The target was a transcriptional regulator from Alphaproteobacteria, or possibly one domain of it: MLSGIQIKMARSALDWSLKDLADACGLSEKTIRRLESERMIQSTTVKTLTLVKSTLEAAGIEFLGTPDDRPGIRIGRPSSKCE

The starting binder was an antibody Fv: VH: EVQLVQSGPELKKPGASVKVSCKASGYTFTSYAMNWVRQAPGQGLEWMGWINTVAGKATYADDFKGRFVFSLDTSVSTAYLQISSLKAEDTAVYYCERAFSGENWGQGTLVTVSS VL: DIQVTQSPSSLSASVGDRVTITCITSTDSSIRLNWYQQKPGKVPKLLISGGNSLQPGVPSRFSGSGSGTDFTLTISSLQPEDVATYYCLQSRGLRYTFGQGTKVEIK

Here is the predicted structure of the unmutated complex.
């Protein structure tokens, strides 16, 4: 679903340290470091990945692509629009 | 449509506690963190912190570590701010704001603390 | 701690005047600087995100510029409905800081 590099890109764009992201998620720095080292995050429970992803999205990150297809981010989520 | 509806105004005496609610609708509650912002009468906006709506983990600004507690009830899509041991300087409007976009604010809750 | 210095604290201008408000941050805040408008008794309204991205429905006379640590909100031609207090917000890292606000009035 996500790659570790996408997580690292996202927190770097927010200027968050490993500790900042860990604290925001309620996870350990070790857990975040492990996620960031994985090319394709498969060994993590859906709950842990969902928590990290939702935390970064709530902070303004949009994830693009997949680990196998142009993995990236966009900074700033679109404004609310009807439809 | 995204809406954040806060509980009504509160009049309290020093030393009491208050719990402000912020009920969200029109979006998936757990997809966005919730910010809390204070504005004392005639003063500027002051960020108090935010709560992760998935983990329930709060992050507080330095001046709000202590008597201020953020919490959630995800079953009713509601965030809470509790202030204990109220002081006169806690008199303010308290806003919830859905994190990131900056577009979605609650209407504010006036808390007045007077003897 | 990231400091934010907003200036001026108040200003008075005539309708049609160009108005500028500045925020200076103690650290690079380029992608994390927002501008808000707050009218008396109302909730803050987001005008500009990311330093320069104008929000939908905001009149084009509002613009944001700057990068790094120096940011400017400009109203190219002040209108009566622009009477408000304006705030910048930096949100770099986990620490968010509002500027102290700029009260804009019509002469």
């Amino acid at each position: 679903m996500l790659s570790g590099i996408q997580i690292k890109m996202a927190r770097s764009a927010l200027d968050w340290s490993l500790k900042d992201l860990a604290d925001a998620c309620g996870l350990s720095e070790k857990t975040i470091r492990r996620l960031e080292s994985e090319r394709m995050i498969q060994s993590t429970t859906v709950k842990t990945l969902t928590l990290v992803k939702s935390t970064l999205e709530a902070a303004g990150i949009e994830f693009l692509g997949t680990p196998d297809d142009r993995p990236g981010i966009r900074i700033g989520r679109p404004s609310s629009k009807c439809e | 449509e995204v809406q954040l509806v806060q509980s009504g105004p509160e009049l309290k005496k020093p030393g009491a506690s208050v719990k402000v609610s912020c009920k969200a609708s029109g979006y998936t509650f757990t997809s966005y963190a919730m910010n809390w912002v204070r504005q004392a009468p005639g003063q500027g906006l002051e960020w108090m912190g935010w709560i992760n709506t998935v983990a329930g983990k709060a992050t507080y600004a330095d001046d709000f570590k202590g008597r201020f507690v953020f919490s959630l009830d995800t079953s009713v899509s509601t965030a809470y701010l509790q202030i204990s041991s109220l002081k006169a300087e806690d008199t303010a409007v308290y806003y919830c704001e859905r994190a990131f976009s900056g577009e979605n604010w609650g209407q504010g809750t006036l808390v007045t603390v007077s003897s | 701690d990231i400091q934010v210095t907003q200036s001026p604290s108040s200003l008075s201008a005539s309708v049609g005047d160009r108005v500028t408000i500045t925020c200076i941050t103690s650290t690079d805040s380029s992608i994390r600087l927002n501008w808000y408008q707050q009218k008396p008794g109302k909730v803050p309204k987001l005008l500009i995100s990311g330093g320069n991205s104008l929000q939908p429905g905001v009149p084009s006379r509002f613009s944001g510029s700057g990068s790094g640590t120096d940011f400017t909100l400009t109203i190219s031609s002040l209108q009566p409905e622009d009477v408000a207090t304006y705030y910048c917000l930096q949100s770099r890292g986990l620490r968010y800081t509002f500027g102290q606000g700029t009260k804009v009035e019509i002469k």

The site comprised helical target residues within Ser12 to Leu14, Asp20 to Cys25 and Leu51 to Ala59, the strand residue Ile75, and loop residues including Asp15, Trp16, Gly60 and Arg77. Binder residues are marked VH or VL and numbered sequentially along each chain. All structures and outcomes were computed rather than measured, with each shift in binding reflecting how a structure prediction model rated that variant's interface.

Round 1 introduced VH p.Phe100Lys, exchanging an aromatic ring in CDR-H3 for a flexible, charged side chain. The starting design could not be placed reliably on the target, so the phenylalanine had no assignable partners. The variant ranked lower. Its placement was equally uncertain, and the start remained the working design.

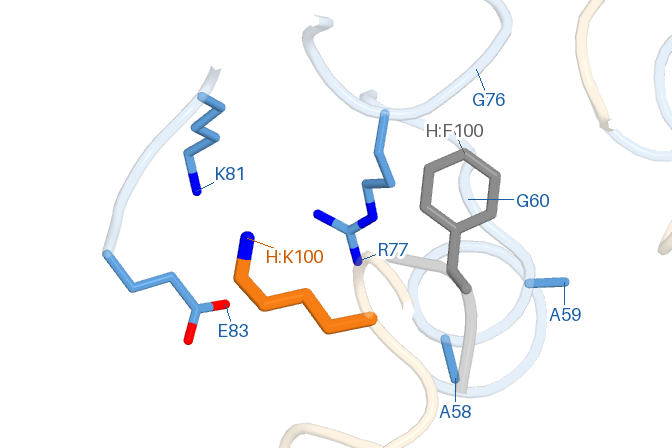
VH p.Phe100Lys is shown with the old side chain in gray, the new one in orange, and target residues, including Ala59, Gly60 and Arg77, in blue. The close-ups each come from a single predicted structure, whose polar contacts are dashed; the description keeps to bonds found in a majority of the models.

Round 2 combined VH p.Ser31Leu in CDR-H1 with VH p.Ala55Phe in CDR-H2, replacing two small residues of undefined contacts with bulky hydrophobic ones. The pair was computed to be unfavorable and was dropped. No dependable complex emerged to show which change was responsible.

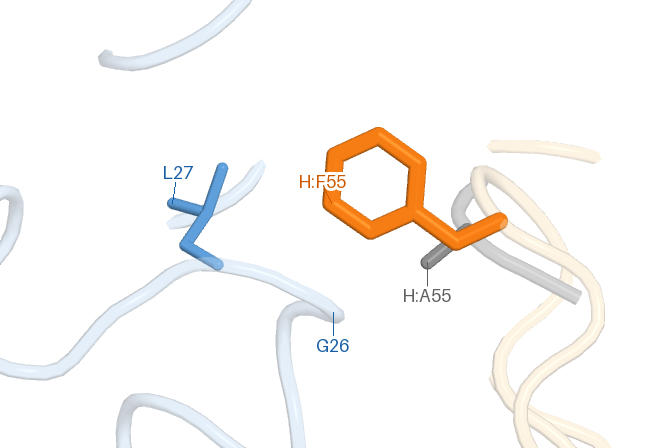
VH p.Ala55Phe appears near target Gly26 and Leu27, with the old binder superimposed on the new pose.

In round 3, VH p.Val54Glu put a carboxylate in place of a nonpolar CDR-H2 residue whose partners were likewise unknown. It came out behind in the prediction and was discarded, again without a trustworthy structure to explain why.

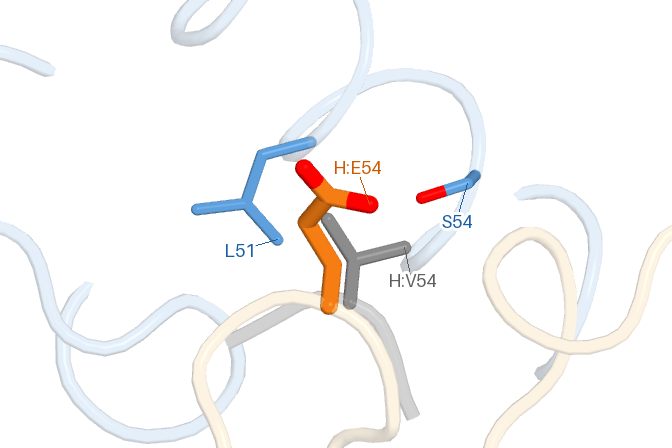
VH p.Val54Glu is drawn with target Leu51 and Ser54.

Round 4 paired VL p.Arg92Ile with VL p.Leu94Val, removing a charge and shortening a side chain in CDR-L3, which had no established contacts. The ranking hardly moved. The binding mode stayed unresolved, and neither change was kept.

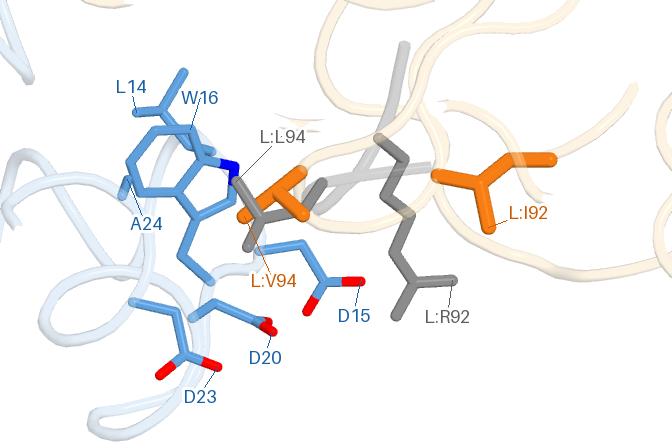
VL p.Arg92Ile and VL p.Leu94Val are shown beside target residues including Asp15, Trp16 and Asp20.

Round 5 brought together VH p.Ala33Asn in CDR-H1 and VL p.Ile31Ala in CDR-L1, two further positions without defined partners. The result was a large predicted gain, and both changes entered the working design. The Fv now had a credible pose, with VH Asn33 against target Ala58 and VL Ala31 against target Ile75. The added amide may have suited the end of the target helix, or the smaller VL residue may have allowed a closer approach, but neither change was tested alone.

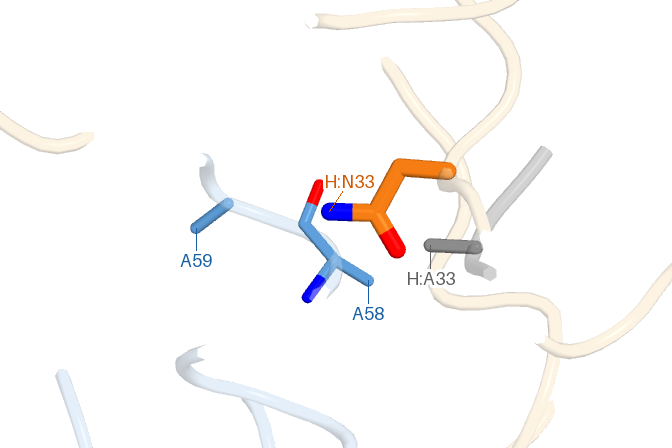
VH p.Ala33Asn is shown with target Ala58 and Ala59.

Round 6 tested VH p.Lys57Tyr in CDR-H2 with VL p.Leu94Lys. The outgoing VH lysine lay against target Ala24 and Gly26, and the VL leucine against target Trp16 and Asp20. The variant ranked higher and was carried forward. VH Tyr57 covered target Asp23 and Ala24, while VL Lys94 formed salt bridges with target Asp20 and Asp23. Hydrogen bonds also appeared from VH Asn33 and VL Arg92 to the target backbone, whereas VH Asn52 lost its bonds to target Ala24 and Thr55. Charge pairing and aromatic packing on this acidic helix could both have contributed.

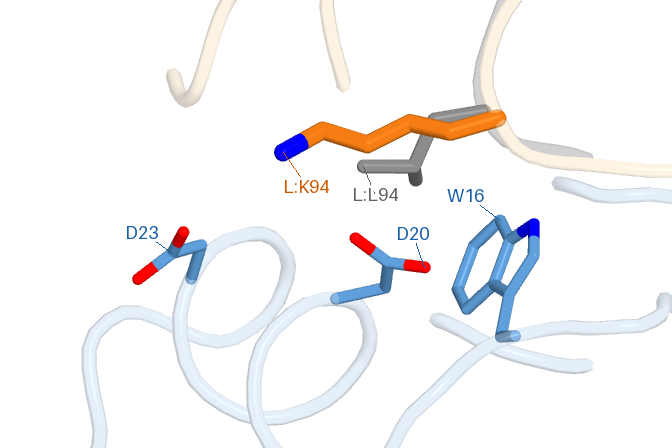
VL p.Leu94Lys appears with target Trp16, Asp20 and Asp23.

In round 7, VH p.Tyr57Asn replaced the ring lying over target Asp23 and Ala24. The change was predicted to be severely damaging, so tyrosine stayed. The asparagine made a hydrogen bond to the backbone of target Asp23, and VH Asn52 recovered its bonds, but these polar contacts apparently could not make up for the lost packing.

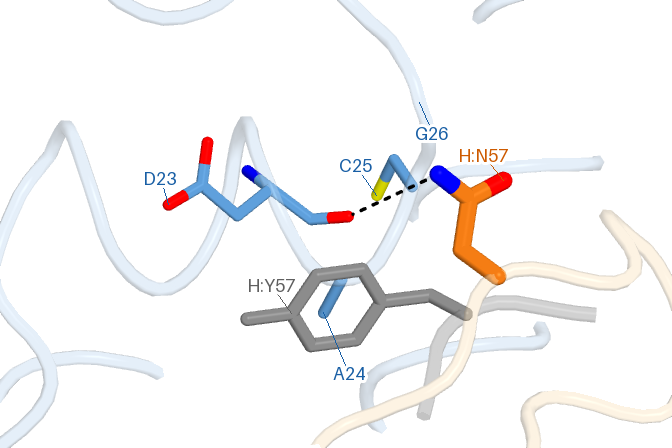
VH p.Tyr57Asn is drawn beside target Asp23 to Gly26.

Round 8 combined VH p.Asn33Thr and VH p.Tyr57Leu. The asparagine had touched target Ala58 and shared a backbone hydrogen bond with it, while the tyrosine rested on target Asp23 and Ala24. The pair was predicted to be tolerated, ranking about level, and was not adopted. Threonine preserved the asparagine's contacts, leucine only grazed target Asp23 to Gly26, and the VH Asn52 bonds returned. A sizeable nonpolar residue may substitute for the ring better than asparagine did, although the accompanying change confounded that comparison.

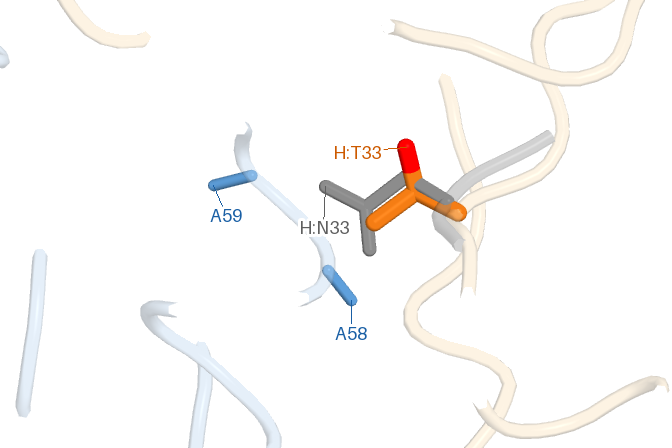
VH p.Asn33Thr is shown next to target Ala58 and Ala59.

Round 9 applied VL p.Arg92Met to an arginine that hydrogen-bonded to the backbone of target Ser12 and Ala13 and leaned on target Ala13 and Asp15. A large predicted loss followed, and arginine was retained. The variant could no longer be positioned with confidence. Methionine offers length but no hydrogen-bond donors, suggesting that the guanidinium group anchored the Fv to carbonyls at the end of this helix.

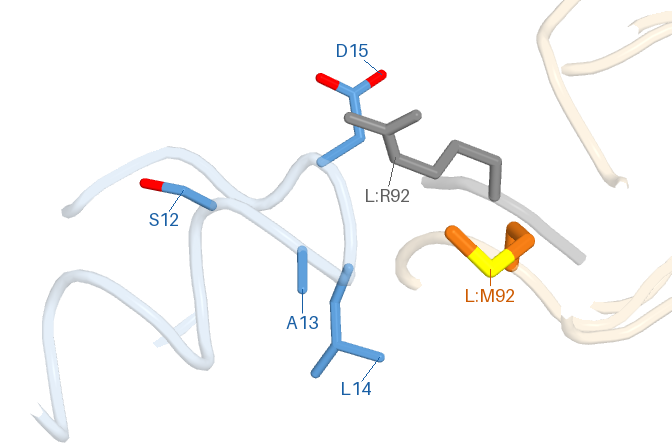
VL p.Arg92Met appears alongside target Ser12 to Asp15.

In round 10, VH p.Phe100Leu altered the residue now packed against target Ala59 and Gly60. The variant ranked far lower and was set aside. Leucine found no consistent partner, and VH Ala55 lost contact with target Cys25. Hydrophobicity alone seemed insufficient, perhaps because such small target residues leave a flat surface best covered by a ring.

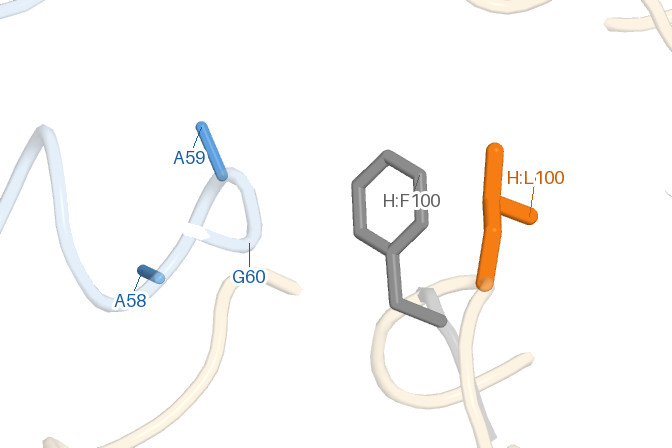
VH p.Phe100Leu is drawn with target Ala58, Ala59 and Gly60.

Round 11 introduced VH p.Ala55Thr where alanine touched target Cys25. This was computed to be favorable and joined the working design. Threonine kept that contact, reached target Leu51 and hydrogen-bonded to the backbone of target Ala24. VH Asn52 also regained its bonds, and VL Lys94 met target Trp16. With both a methyl and a hydroxyl, threonine plausibly matched a patch mixing nonpolar side chains with exposed backbone.

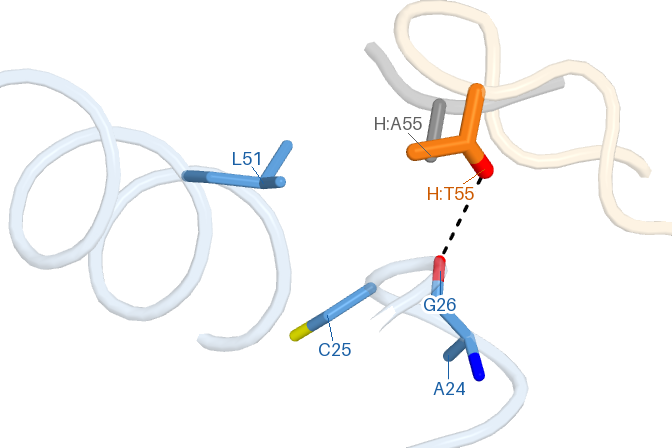
VH p.Ala55Thr is shown among target Ala24, Cys25, Gly26 and Leu51.

Round 12 examined VH p.Asn33Val, at a residue then resting against target Ala58. It came out far behind in the prediction and was rejected. Valine still touched that alanine and made a backbone hydrogen bond with it, so the contacts did not explain the loss. The earlier tolerance of similarly shaped threonine, albeit in a pair, hinted that polarity mattered.

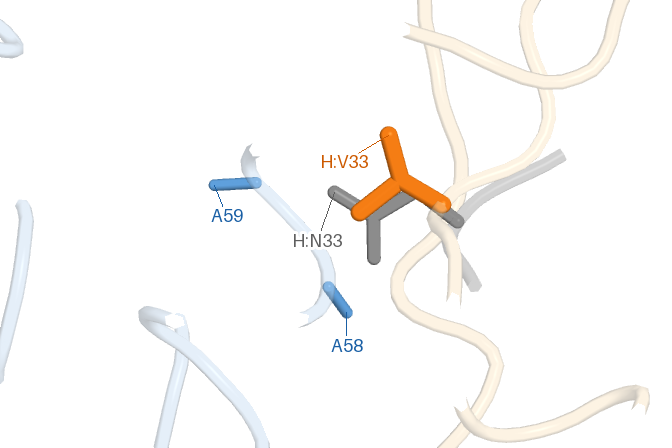
VH p.Asn33Val appears with target Ala58 and Ala59.

In round 13, VH p.Thr55Tyr replaced the residue bonded to target Ala24 and nestled against target Cys25 and Leu51. The change was computed to be strongly unfavorable, and threonine remained. No reliable pose survived. The ring was probably too large for the space, a reading compatible with the pair containing phenylalanine in round 2.

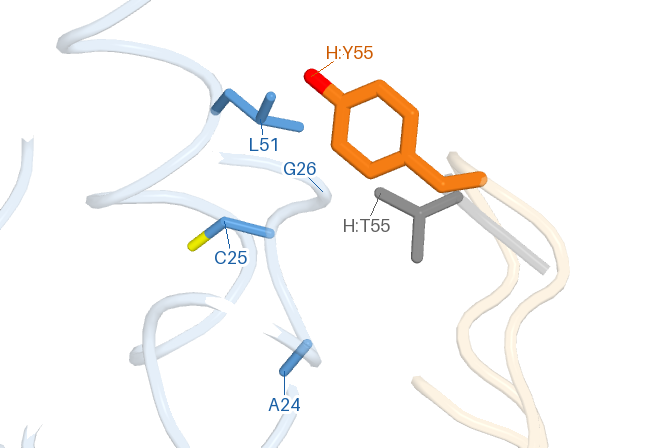
VH p.Thr55Tyr is superimposed on the earlier design's pose, near target Ala24, Cys25, Gly26 and Leu51.

Round 14 removed the side chain covering target Ala59 and Gly60 through VH p.Phe100Gly. The predicted loss was large, and the working design stood. Glycine merely brushed target Gly60, while VL Arg92 lost its bond to target Ser12 and VL Lys94 its contact with target Trp16. As with leucine, distant contacts suffered, suggesting that the ring helped seat the whole Fv.

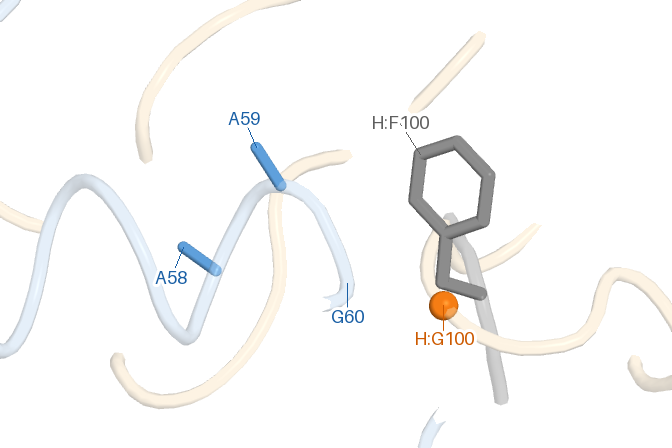
VH p.Phe100Gly is shown beside target Ala58 to Gly60.

Round 15 tested VH p.Asn52Ser, shortening a CDR-H2 residue that hydrogen-bonded to target Thr55 and the backbone of target Ala24. The change was predicted to be advantageous and was kept. Serine gave up those bonds and scarcely reached target Ala24, but VH Val54 now settled against target Ser54. The smaller residue may have let the loop fit more closely.

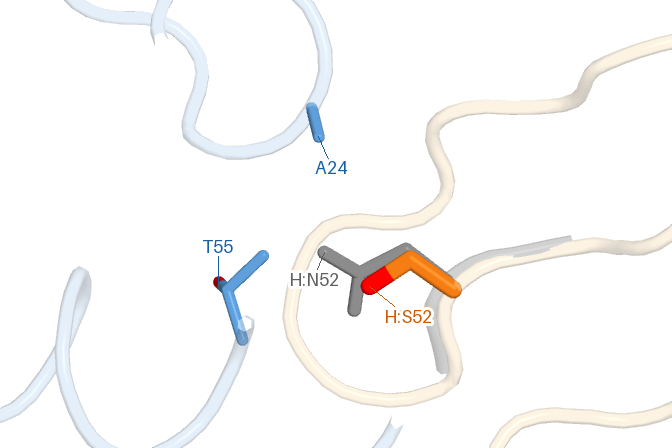
VH p.Asn52Ser is drawn with target Ala24 and Thr55.

The best design overall carried p.Ala33Asn, p.Asn52Ser, p.Ala55Thr and p.Lys57Tyr in VH, with p.Ile31Ala and p.Leu94Lys in VL. It ranked far higher than the start, and its interface was predicted with confidence.

Its sequence was: VH: EVQLVQSGPELKKPGASVKVSCKASGYTFTSYNMNWVRQAPGQGLEWMGWISTVTGYATYADDFKGRFVFSLDTSVSTAYLQISSLKAEDTAVYYCERAFSGENWGQGTLVTVSS VL: DIQVTQSPSSLSASVGDRVTITCITSTDSSARLNWYQQKPGKVPKLLISGGNSLQPGVPSRFSGSGSGTDFTLTISSLQPEDVATYYCLQSRGKRYTFGQGTKVEIK

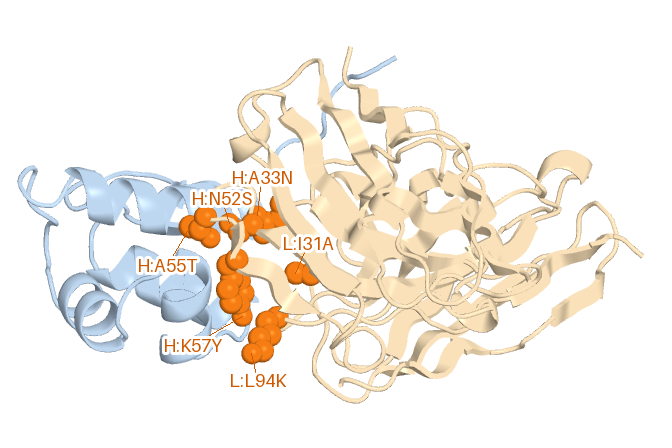
The final complex is shown with the target in pale blue, the binder in pale orange and the side chains that differ from the start as orange spheres.

Taken together, the predictions favored an aromatic ring at VH 100 over target Ala59 and Gly60, an arginine at VL 92 bonding to the backbone of target Ser12 and Ala13, and a compact threonine at VH 55 beside target Cys25 and Leu51. They also favored a broad packing side chain at VH 57, a modest polar one at VH 33 and a small one at VH 52. Lysine at VL 94, facing target Asp20, and alanine at VL 31, against target Ile75, were supported only by paired changes. Further modelled contacts, never probed singly, linked VH Ser31 and Tyr32 to target Arg77, VH Trp50 to target Trp16, VL Arg32 to target Ala59 and Ile75, and VL Gly93 to target Leu14. The predictions argued against removing the VH 100 ring or the VL 92 guanidinium, placing aromatic bulk at VH 55 or valine at VH 33, and trading close packing in CDR-H2 for additional hydrogen bonds.